Biochemist: Which surface of the target, a YggT family protein from Bacillales, does this antibody Fv cover?

Target: MGSTILQFGQYIFDVYYWLILIAIFGSWFPQFQSSKVGVWVYKLVEPYLNLFRRFIPPLGAIDFSPIIALFAFRFLRGFALEGLRQSLNMIGA

Starting design: VH: QVQLQQSGAELVRPGTSVKMSCKAAGYFFLMYDIGWIKQRPGHGLEWIGDISPLYGATNYNEKFKVKATLTADTSSVTAYMQLSSLTSEDSAIYYCTRGYHGIIDYWGQGTLVTVSA VL: DIVMTQSPSSLAMSVGQKVTLSCKSSQSLIHSGFGTNVRAWYQQKPGQSPKMLVYFISLRYSGVPDRFIGSGSGTDFTLTISSVQAEDLADYFCQQADDDTTTFGAGTKLELK

In silico complex, binder last:
């Protein structure tokens, strides 16, 4: 039970990581930005990216906040999954 | 490069409406706000409002809430502002801007609107 | 309603002089998205659109010379040009923004003596 829940958590984080990557690379393609799929990808990713835009304002020609957000996601994933694993161990799952 | 290309000058009569455009290029259109600024000679800069193209959410200056209507079309990567019930006080240069939470770093070239009887 | 008072309204000066432009707001507002004041200075040369000089009170925008110095606290903030150059002759506008509104000062015209 606990191992399955942990694997599901890993899957969710990995899907979101890919959405971030798609958003970053999709920004180079105007057709993607104007598509329904592109709009949905940006709607899903925008809340996370905006956490970093608060500290790294997206000014000038290049917005570096998605790159910083991408690297930070690795640490957030690690902390969240370790916390999940410890919580599952505490309840004997 | 970041570009905001505004539509051409308008000469209109009082009581009519005008709709101007602001075509964006060279950046994440969906991840920035498009704002609109009015400039009259001797009156400085007045903020009209802004729009989030991703959500279609608008935020208006109360002075302009009845006067101006902001829209954005994600498929054409273009923002629009319509001014209604035009008077001589609406004669100005109108800028579209790229911004994020009030920080404005790119301005269009401006659209001159002249309201003349 | 927020009132932005910008002074002076115009100023004539010589190249190399130190110039200080002042802006006072009727309220000191915090933008909830940033947790701080959003205050900026813009330069507008004749026939051109405004350009950002300084944001978040004191941060210089990319490509802006070091002679442009922003400072301020509370309701007061300033733009200082430490040694004015001929290309700095323009109109200058201060700005304050919060979650709901953006307000500009009336402007300062900087002219050559």
């Amino acid at each position: 039970m606990g191992s399955t829940i942990l694997q599901f958590g890993q899957y969710i984080f990995d899907v979101y990581y890919w959405l971030i990557l798609i958003a970053i690379f999709g920004s180079w393609f105007p057709q993607f930005q104007s598509s329904k799929v592109g709009v949905w990808v940006y709607k899903l990713v925008e809340p996370y990216l905006n956490l970093f835009r608060r500290f790294i304002p997206p000014l000038g020609a290049i917005d570096f906040s998605p790159i910083i957000a991408l690297f930070a996601f690795r640490f957030l994933r690690g902390f969240a999954l370790e916390g999940l694993r410890q919580s599952l161990n505490m309840i004997g799952a | 490069q970041v570009q905001l290309q505004q539509s051409g000058a308008e000469l209109v009569r009082p009581g009519t409406s005008v709709k101007m455009s602001c075509k964006a290029a060279g950046y994440f259109f969906l991840m920035y706000d498009i704002g609109w600024i009015k400039q009259r000679p001797g009156h400085g800069l007045e903020w009209i409002g802004d729009i989030s193209p991703l959500y279609g959410a608008t935020n208006y200056n109360e002075k302009f809430k009845v006067k101006a209507t902001l829209t954005a079309d994600t498929s054409s990567v273009t923002a629009y502002m319509q001014l209604s019930s035009l008077t001589s006080e609406d004669s100005a240069i109108y800028y579209c801007t790229r911004g994020y939470h009030g920080i404005i770093d790119y301005w269009g070239q401006g659209t001159l609107v002249t309201v003349s009887a | 309603d927020i009132v932005m008072t910008q002074s002076p309204s115009s100023l004539a000066m010589s190249v190399g002089q130190k110039v200080t432009l002042s802006c006072k707001s009727s309220q000191s507002l915090i933008h909830s998205g940033f947790g701080t004041n959003v205050r900026a200075w813009y330069q507008q040369k004749p026939g051109q659109s405004p350009k950002m000089l300084v944001y978040f009170i004191s941060l210089r925008y990319s490509g802006v010379p070091d002679r442009f110095i922003g400072s301020g606290s509370g309701t007061d903030f300033t733009l200082t040009i430490s040694s004015v150059q001929a290309e700095d002759l323009a109109d200058y506008f201060c700005q304050q923004a919060d979650d709901d509104t953006t307000t500009f000062g009336a402007g300062t015209k900087l002219e050559l003596k």

Structural biologist: A largely helical face running from Ser27 to Arg54, plus the loop around Pro57 to Gly60. These structures and binding effects are plausible, but all are computed, not measured. H: and L: mark the binder's heavy and light chains, each numbered sequentially, and unprefixed residues are the target's. Each trial is compared with the parent, the best design so far.

Biochemist: How does H:p.Tyr100Lys fare in CDR-H3?

Structural biologist: It is expected to be a far weaker binder. The tyrosine hydrogen-bonds to Asn50 and rests against Asn50, Arg53 and Pro58. Lysine yields no reliable pose, so I can only infer that losing the ring, or adding positive charge near Arg53, is costly.

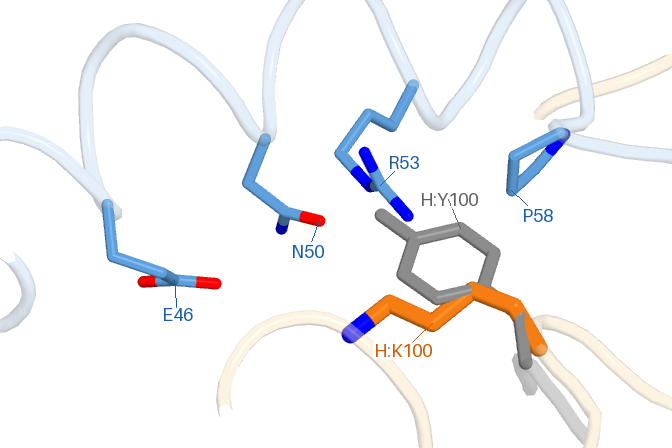
H:p.Tyr100Lys near Asn50, Arg53 and Pro58, with the old side chain gray, the new one orange and target residues blue. Dashes in these pictures mark polar contacts in a single prediction; the discussion ignores those that don't recur across predictions.

Biochemist: And H:p.Leu30Arg, in CDR-H1?

Structural biologist: Predicted affinity is much lower. Leucine nestles against Gln33, Val39 and Tyr42, whereas the arginine variant cannot be placed with confidence. A long, charged side chain probably suits that largely nonpolar patch poorly.

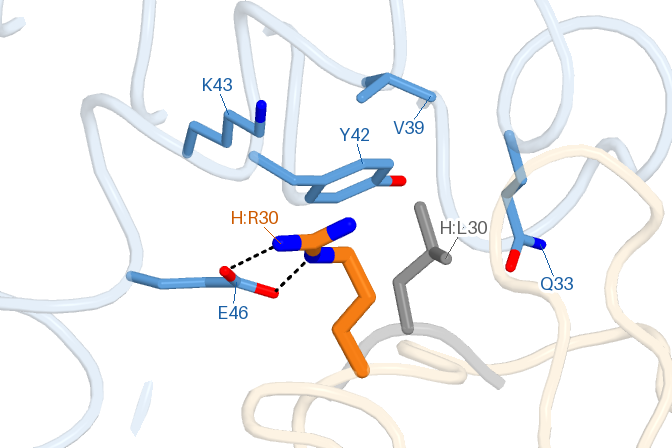
H:p.Leu30Arg with Gln33, Val39 and Tyr42.

Biochemist: What about H:p.Met31Leu next door?

Structural biologist: It ranks about level with the parent. Leucine gives up methionine's packing with Leu49 and Arg53 but touches Tyr42, keeping the Glu46 contact and the backbone hydrogen bond to Arg53. The trade seems even, and methionine stays.

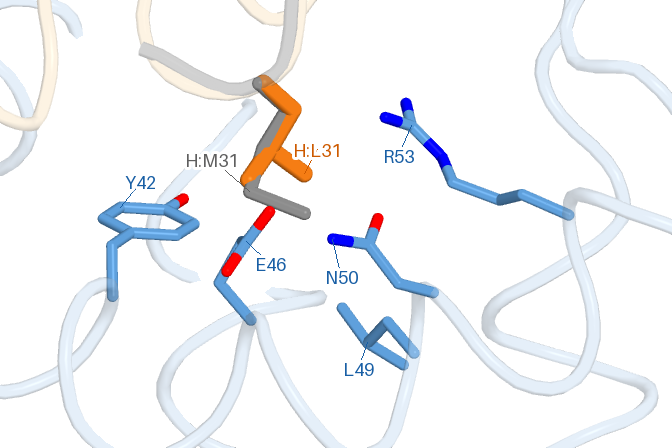
H:p.Met31Leu among Tyr42, Glu46, Leu49 and Arg53.

Biochemist: What does L:p.Gly33Asp do in CDR-L1?

Structural biologist: Predicted affinity is essentially unchanged, so it is not kept. Glycine only grazes Arg54, while aspartate forms a salt bridge with it. The pairing may merely repay the cost of drawing both charges away from water.

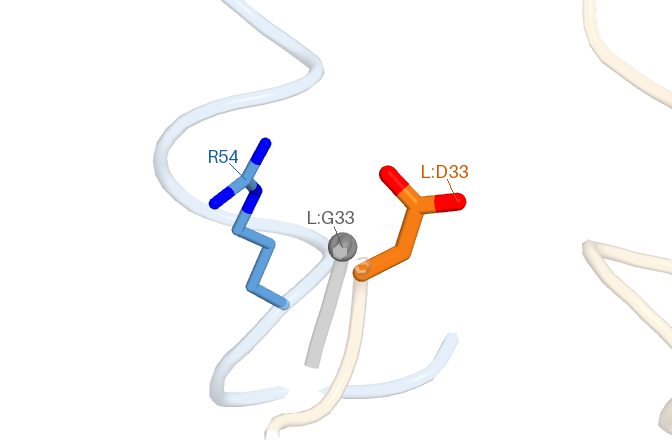
L:p.Gly33Asp beside Arg54.

Biochemist: Back in CDR-H3, what of H:p.Tyr100Phe?

Structural biologist: It scores about the same, and tyrosine remains. Phenylalanine loses the hydrogen bond to Asn50 but still lies against Asn50, Arg53 and Pro58. Taken with the lysine result, this suggests that the ring matters more than the hydroxyl.

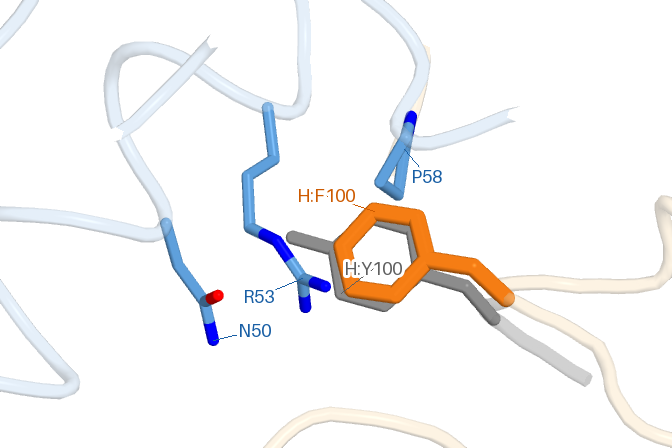
H:p.Tyr100Phe with Asn50, Arg53 and Pro58.

Biochemist: And H:p.Phe28Gln, in CDR-H1?

Structural biologist: This one is predicted to bind better and becomes the parent. Phenylalanine simply leans on Ser27. Glutamine keeps that contact and adds a hydrogen bond to it, so the gain could come from that bond or from shedding a bulky ring.

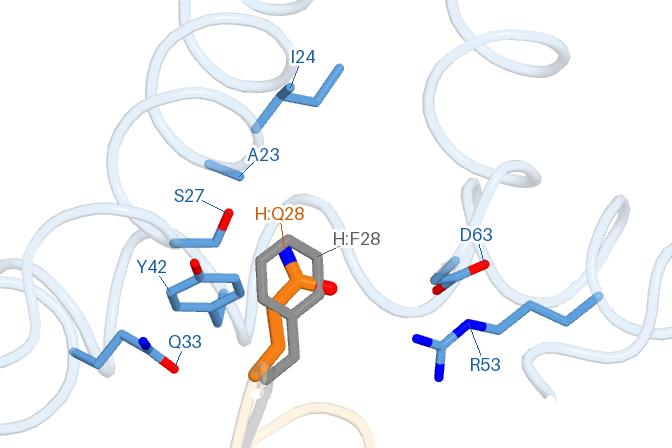
H:p.Phe28Gln near Ser27, Gln33 and Tyr42.

Biochemist: How about L:p.Phe56Met, in CDR-L2?

Structural biologist: It ranks lower and is dropped. Phenylalanine sits against Pro57, which methionine hardly reaches. Aromatic faces pair well with proline rings, and a flexible chain is probably a poor substitute.

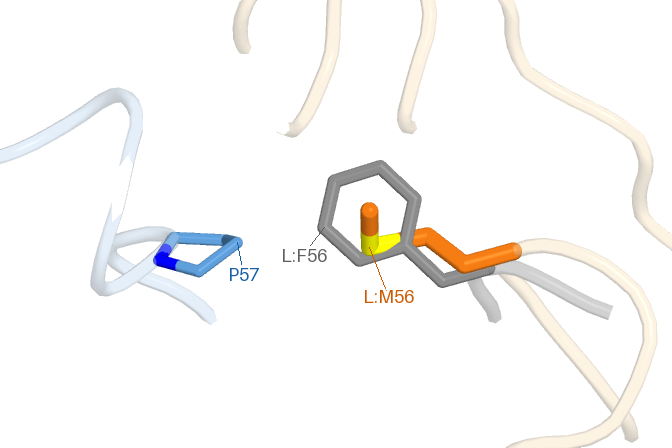
L:p.Phe56Met next to Pro57.

Biochemist: What happens with H:p.Met31Arg?

Structural biologist: It is predicted to bind worse, so methionine stays. Arginine retains the parent's contacts with Tyr42, Glu46, Leu49 and Arg53, and adds salt bridges to Glu46 and Asp63. However, its charge lies close to the likewise positive Arg53, and H:Tyr55 in CDR-H2 loses its hydrogen bond and packing with Glu46. Those costs apparently outweigh the bridges.

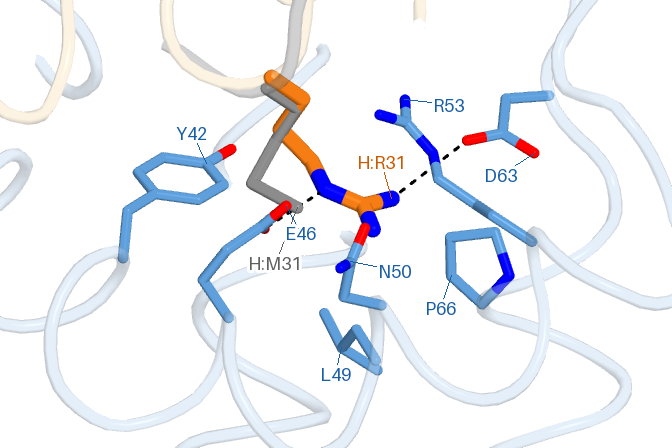
H:p.Met31Arg among Glu46, Arg53 and Asp63.

Biochemist: And L:p.Tyr61Phe, in CDR-L2?

Structural biologist: It scores on a par with the parent and is not adopted. The hydrogen bond to the Gly60 backbone goes, but the ring now touches Leu59 as well as Gly60, and H:Tyr106 gains a hydrogen bond to the Ala61 backbone. These changes may cancel.

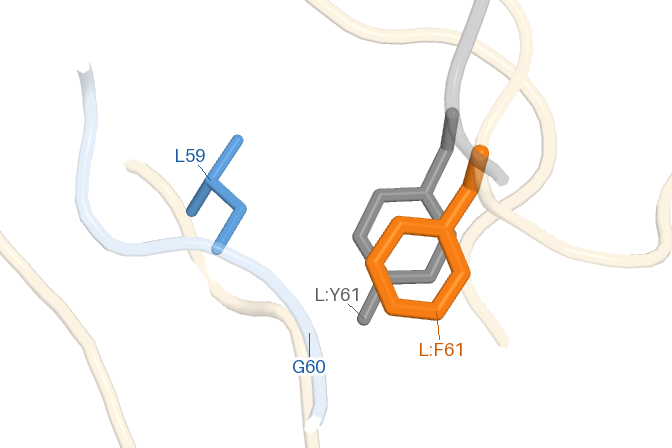
L:p.Tyr61Phe beside Leu59 and Gly60.

Biochemist: Returning to CDR-L1, what about L:p.Gly33Tyr?

Structural biologist: Predicted affinity is higher, making this the new parent. Where glycine just brushes Arg54, tyrosine lies along Arg53 and Arg54 and hydrogen-bonds to the backbones of Asn50 and Arg54, while its own backbone also bonds to Arg54. Aromatic rings suit arginine's flat, charged group, and this broader contact seems to outweigh H:Met31 losing touch with Leu49.

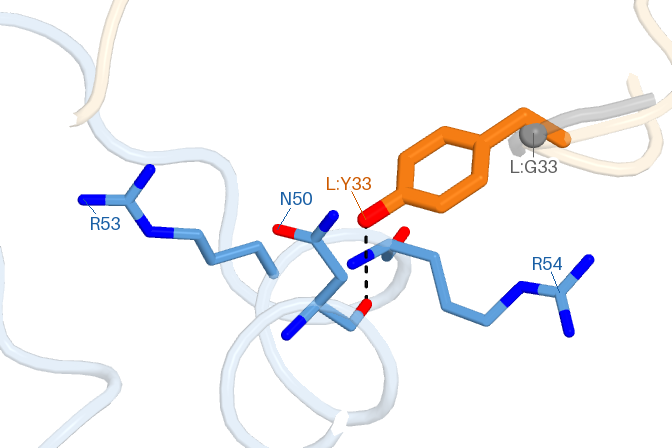
L:p.Gly33Tyr with Asn50, Arg53 and Arg54.

Biochemist: And L:p.Tyr33Leu at the same position?

Structural biologist: That scores below the parent, which keeps its tyrosine. Leucine touches only Arg54, forfeiting the Arg53 contact and the hydrogen bonds. Nonpolar bulk alone appears insufficient here.

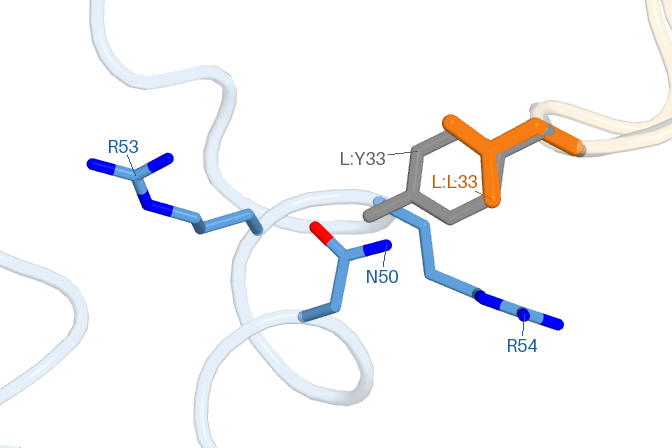
L:p.Tyr33Leu near Asn50, Arg53 and Arg54.

Biochemist: What does H:p.Gln28Val do in CDR-H1?

Structural biologist: It is expected to be a stronger binder and is carried forward. Valine gives up the hydrogen bond to Ser27 but fits against Ser27, Gln33 and Tyr42 together. H:Met31 also regains Leu49, and L:Tyr33 settles against Asn50. Across phenylalanine, glutamine and valine, I infer that a compact fit counts for more than that bond.

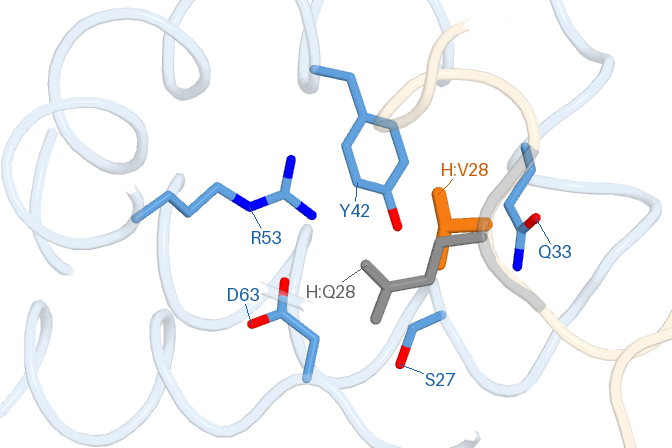
H:p.Gln28Val among Ser27, Gln33 and Tyr42.

Biochemist: How does L:p.Leu29Val, in CDR-L1, compare?

Structural biologist: Its ranking hardly moves, and leucine stays. Neither side chain makes lasting contact with the target. L:Tyr33 loses its packing with Asn50, with no evident penalty.

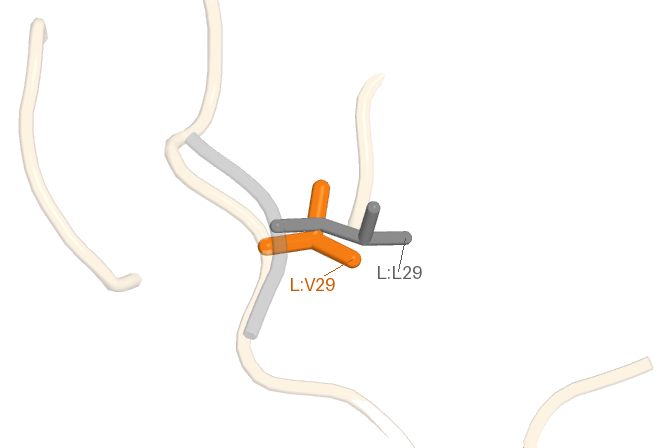
L:p.Leu29Val, with no target residue near enough to draw.

Biochemist: And L:p.Phe34Tyr, in the same loop?

Structural biologist: Predicted affinity is much the same, so phenylalanine remains. Either ring rests on Arg54, and the hydroxyl finds no target partner. Elsewhere, L:Tyr33 gains a hydrogen bond to Asn50, while H:Tyr55 loses contact with Lys43.

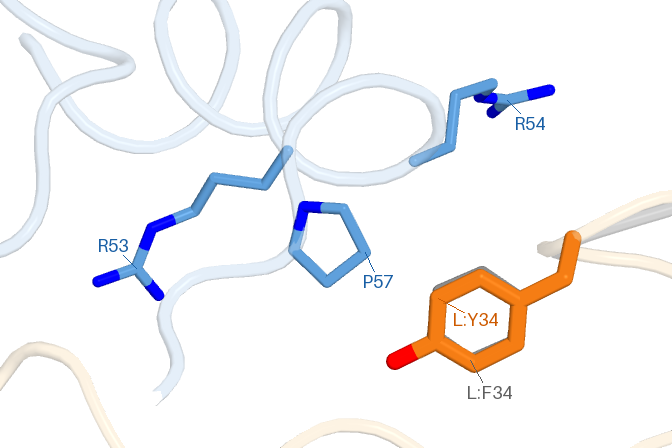
L:p.Phe34Tyr near Arg53, Arg54 and Pro57.

Biochemist: What about L:p.Tyr33Trp?

Structural biologist: It ranks alongside the parent and does not replace it. Tryptophan keeps the packing with Asn50 and Arg54 and its own backbone bond to Arg54, but loses Arg53 and tyrosine's hydrogen bonds to the target backbone. H:Tyr100 gains packing with Asn50, and H:Tyr55 loses Lys43. The broader ring may make up for the missing bonds.

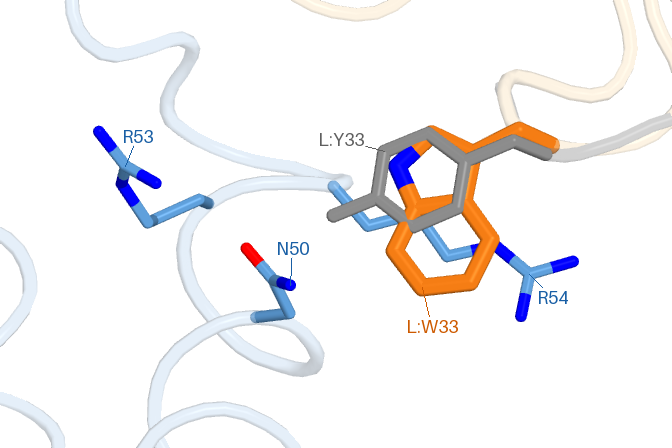
L:p.Tyr33Trp with Asn50, Arg53 and Arg54.

Biochemist: Which design comes out best overall?

Structural biologist: The one carrying H:p.Phe28Val/L:p.Gly33Tyr. It is predicted to bind far better than the starting design, and its interface is modelled with confidence.

Final design: VH: QVQLQQSGAELVRPGTSVKMSCKAAGYVFLMYDIGWIKQRPGHGLEWIGDISPLYGATNYNEKFKVKATLTADTSSVTAYMQLSSLTSEDSAIYYCTRGYHGIIDYWGQGTLVTVSA VL: DIVMTQSPSSLAMSVGQKVTLSCKSSQSLIHSYFGTNVRAWYQQKPGQSPKMLVYFISLRYSGVPDRFIGSGSGTDFTLTISSVQAEDLADYFCQQADDDTTTFGAGTKLELK

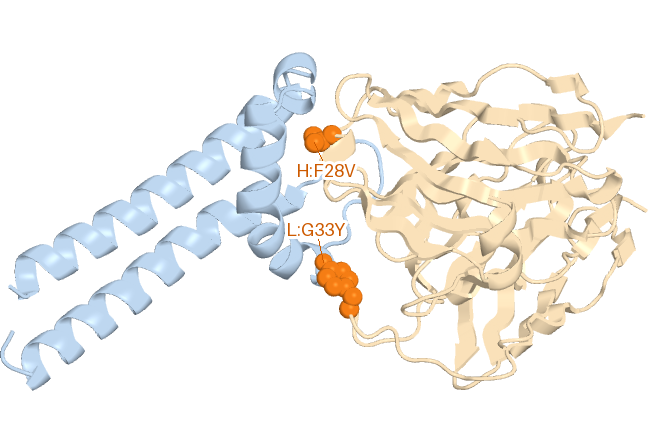
The final complex, with the target pale blue, the binder pale orange and the side chains that differ from the start as orange spheres.

Biochemist: So what does this target want from a binder?

Structural biologist: On the helical face, the predictions favor nonpolar side chains in CDR-H1: compact valine at H:28 against Ser27, Gln33 and Tyr42, leucine at H:30, and methionine or leucine at H:31. Around Asn50, Arg53, Arg54 and the two prolines they favor aromatic rings: tyrosine or phenylalanine at H:100, tyrosine or tryptophan at L:33, and phenylalanine at L:56. Either tyrosine or phenylalanine serves at L:34 and L:61.

Other contacts persist but are untested by mutation. H:Leu54 and H:Tyr55 cover Lys43 and Glu46, while H:Tyr32, H:Arg98 and H:Asp105 hydrogen-bond to the backbone of the target's loop, and H:Ile103 and L:Tyr55 touch Leu59.

The predictions argue against positive charge at H:30, H:31 and H:100, and against replacing the rings at L:33 and L:56 with aliphatic chains. Neither mutation that adds salt bridges raises predicted affinity, so close, well-shaped packing looks the better guide on this surface.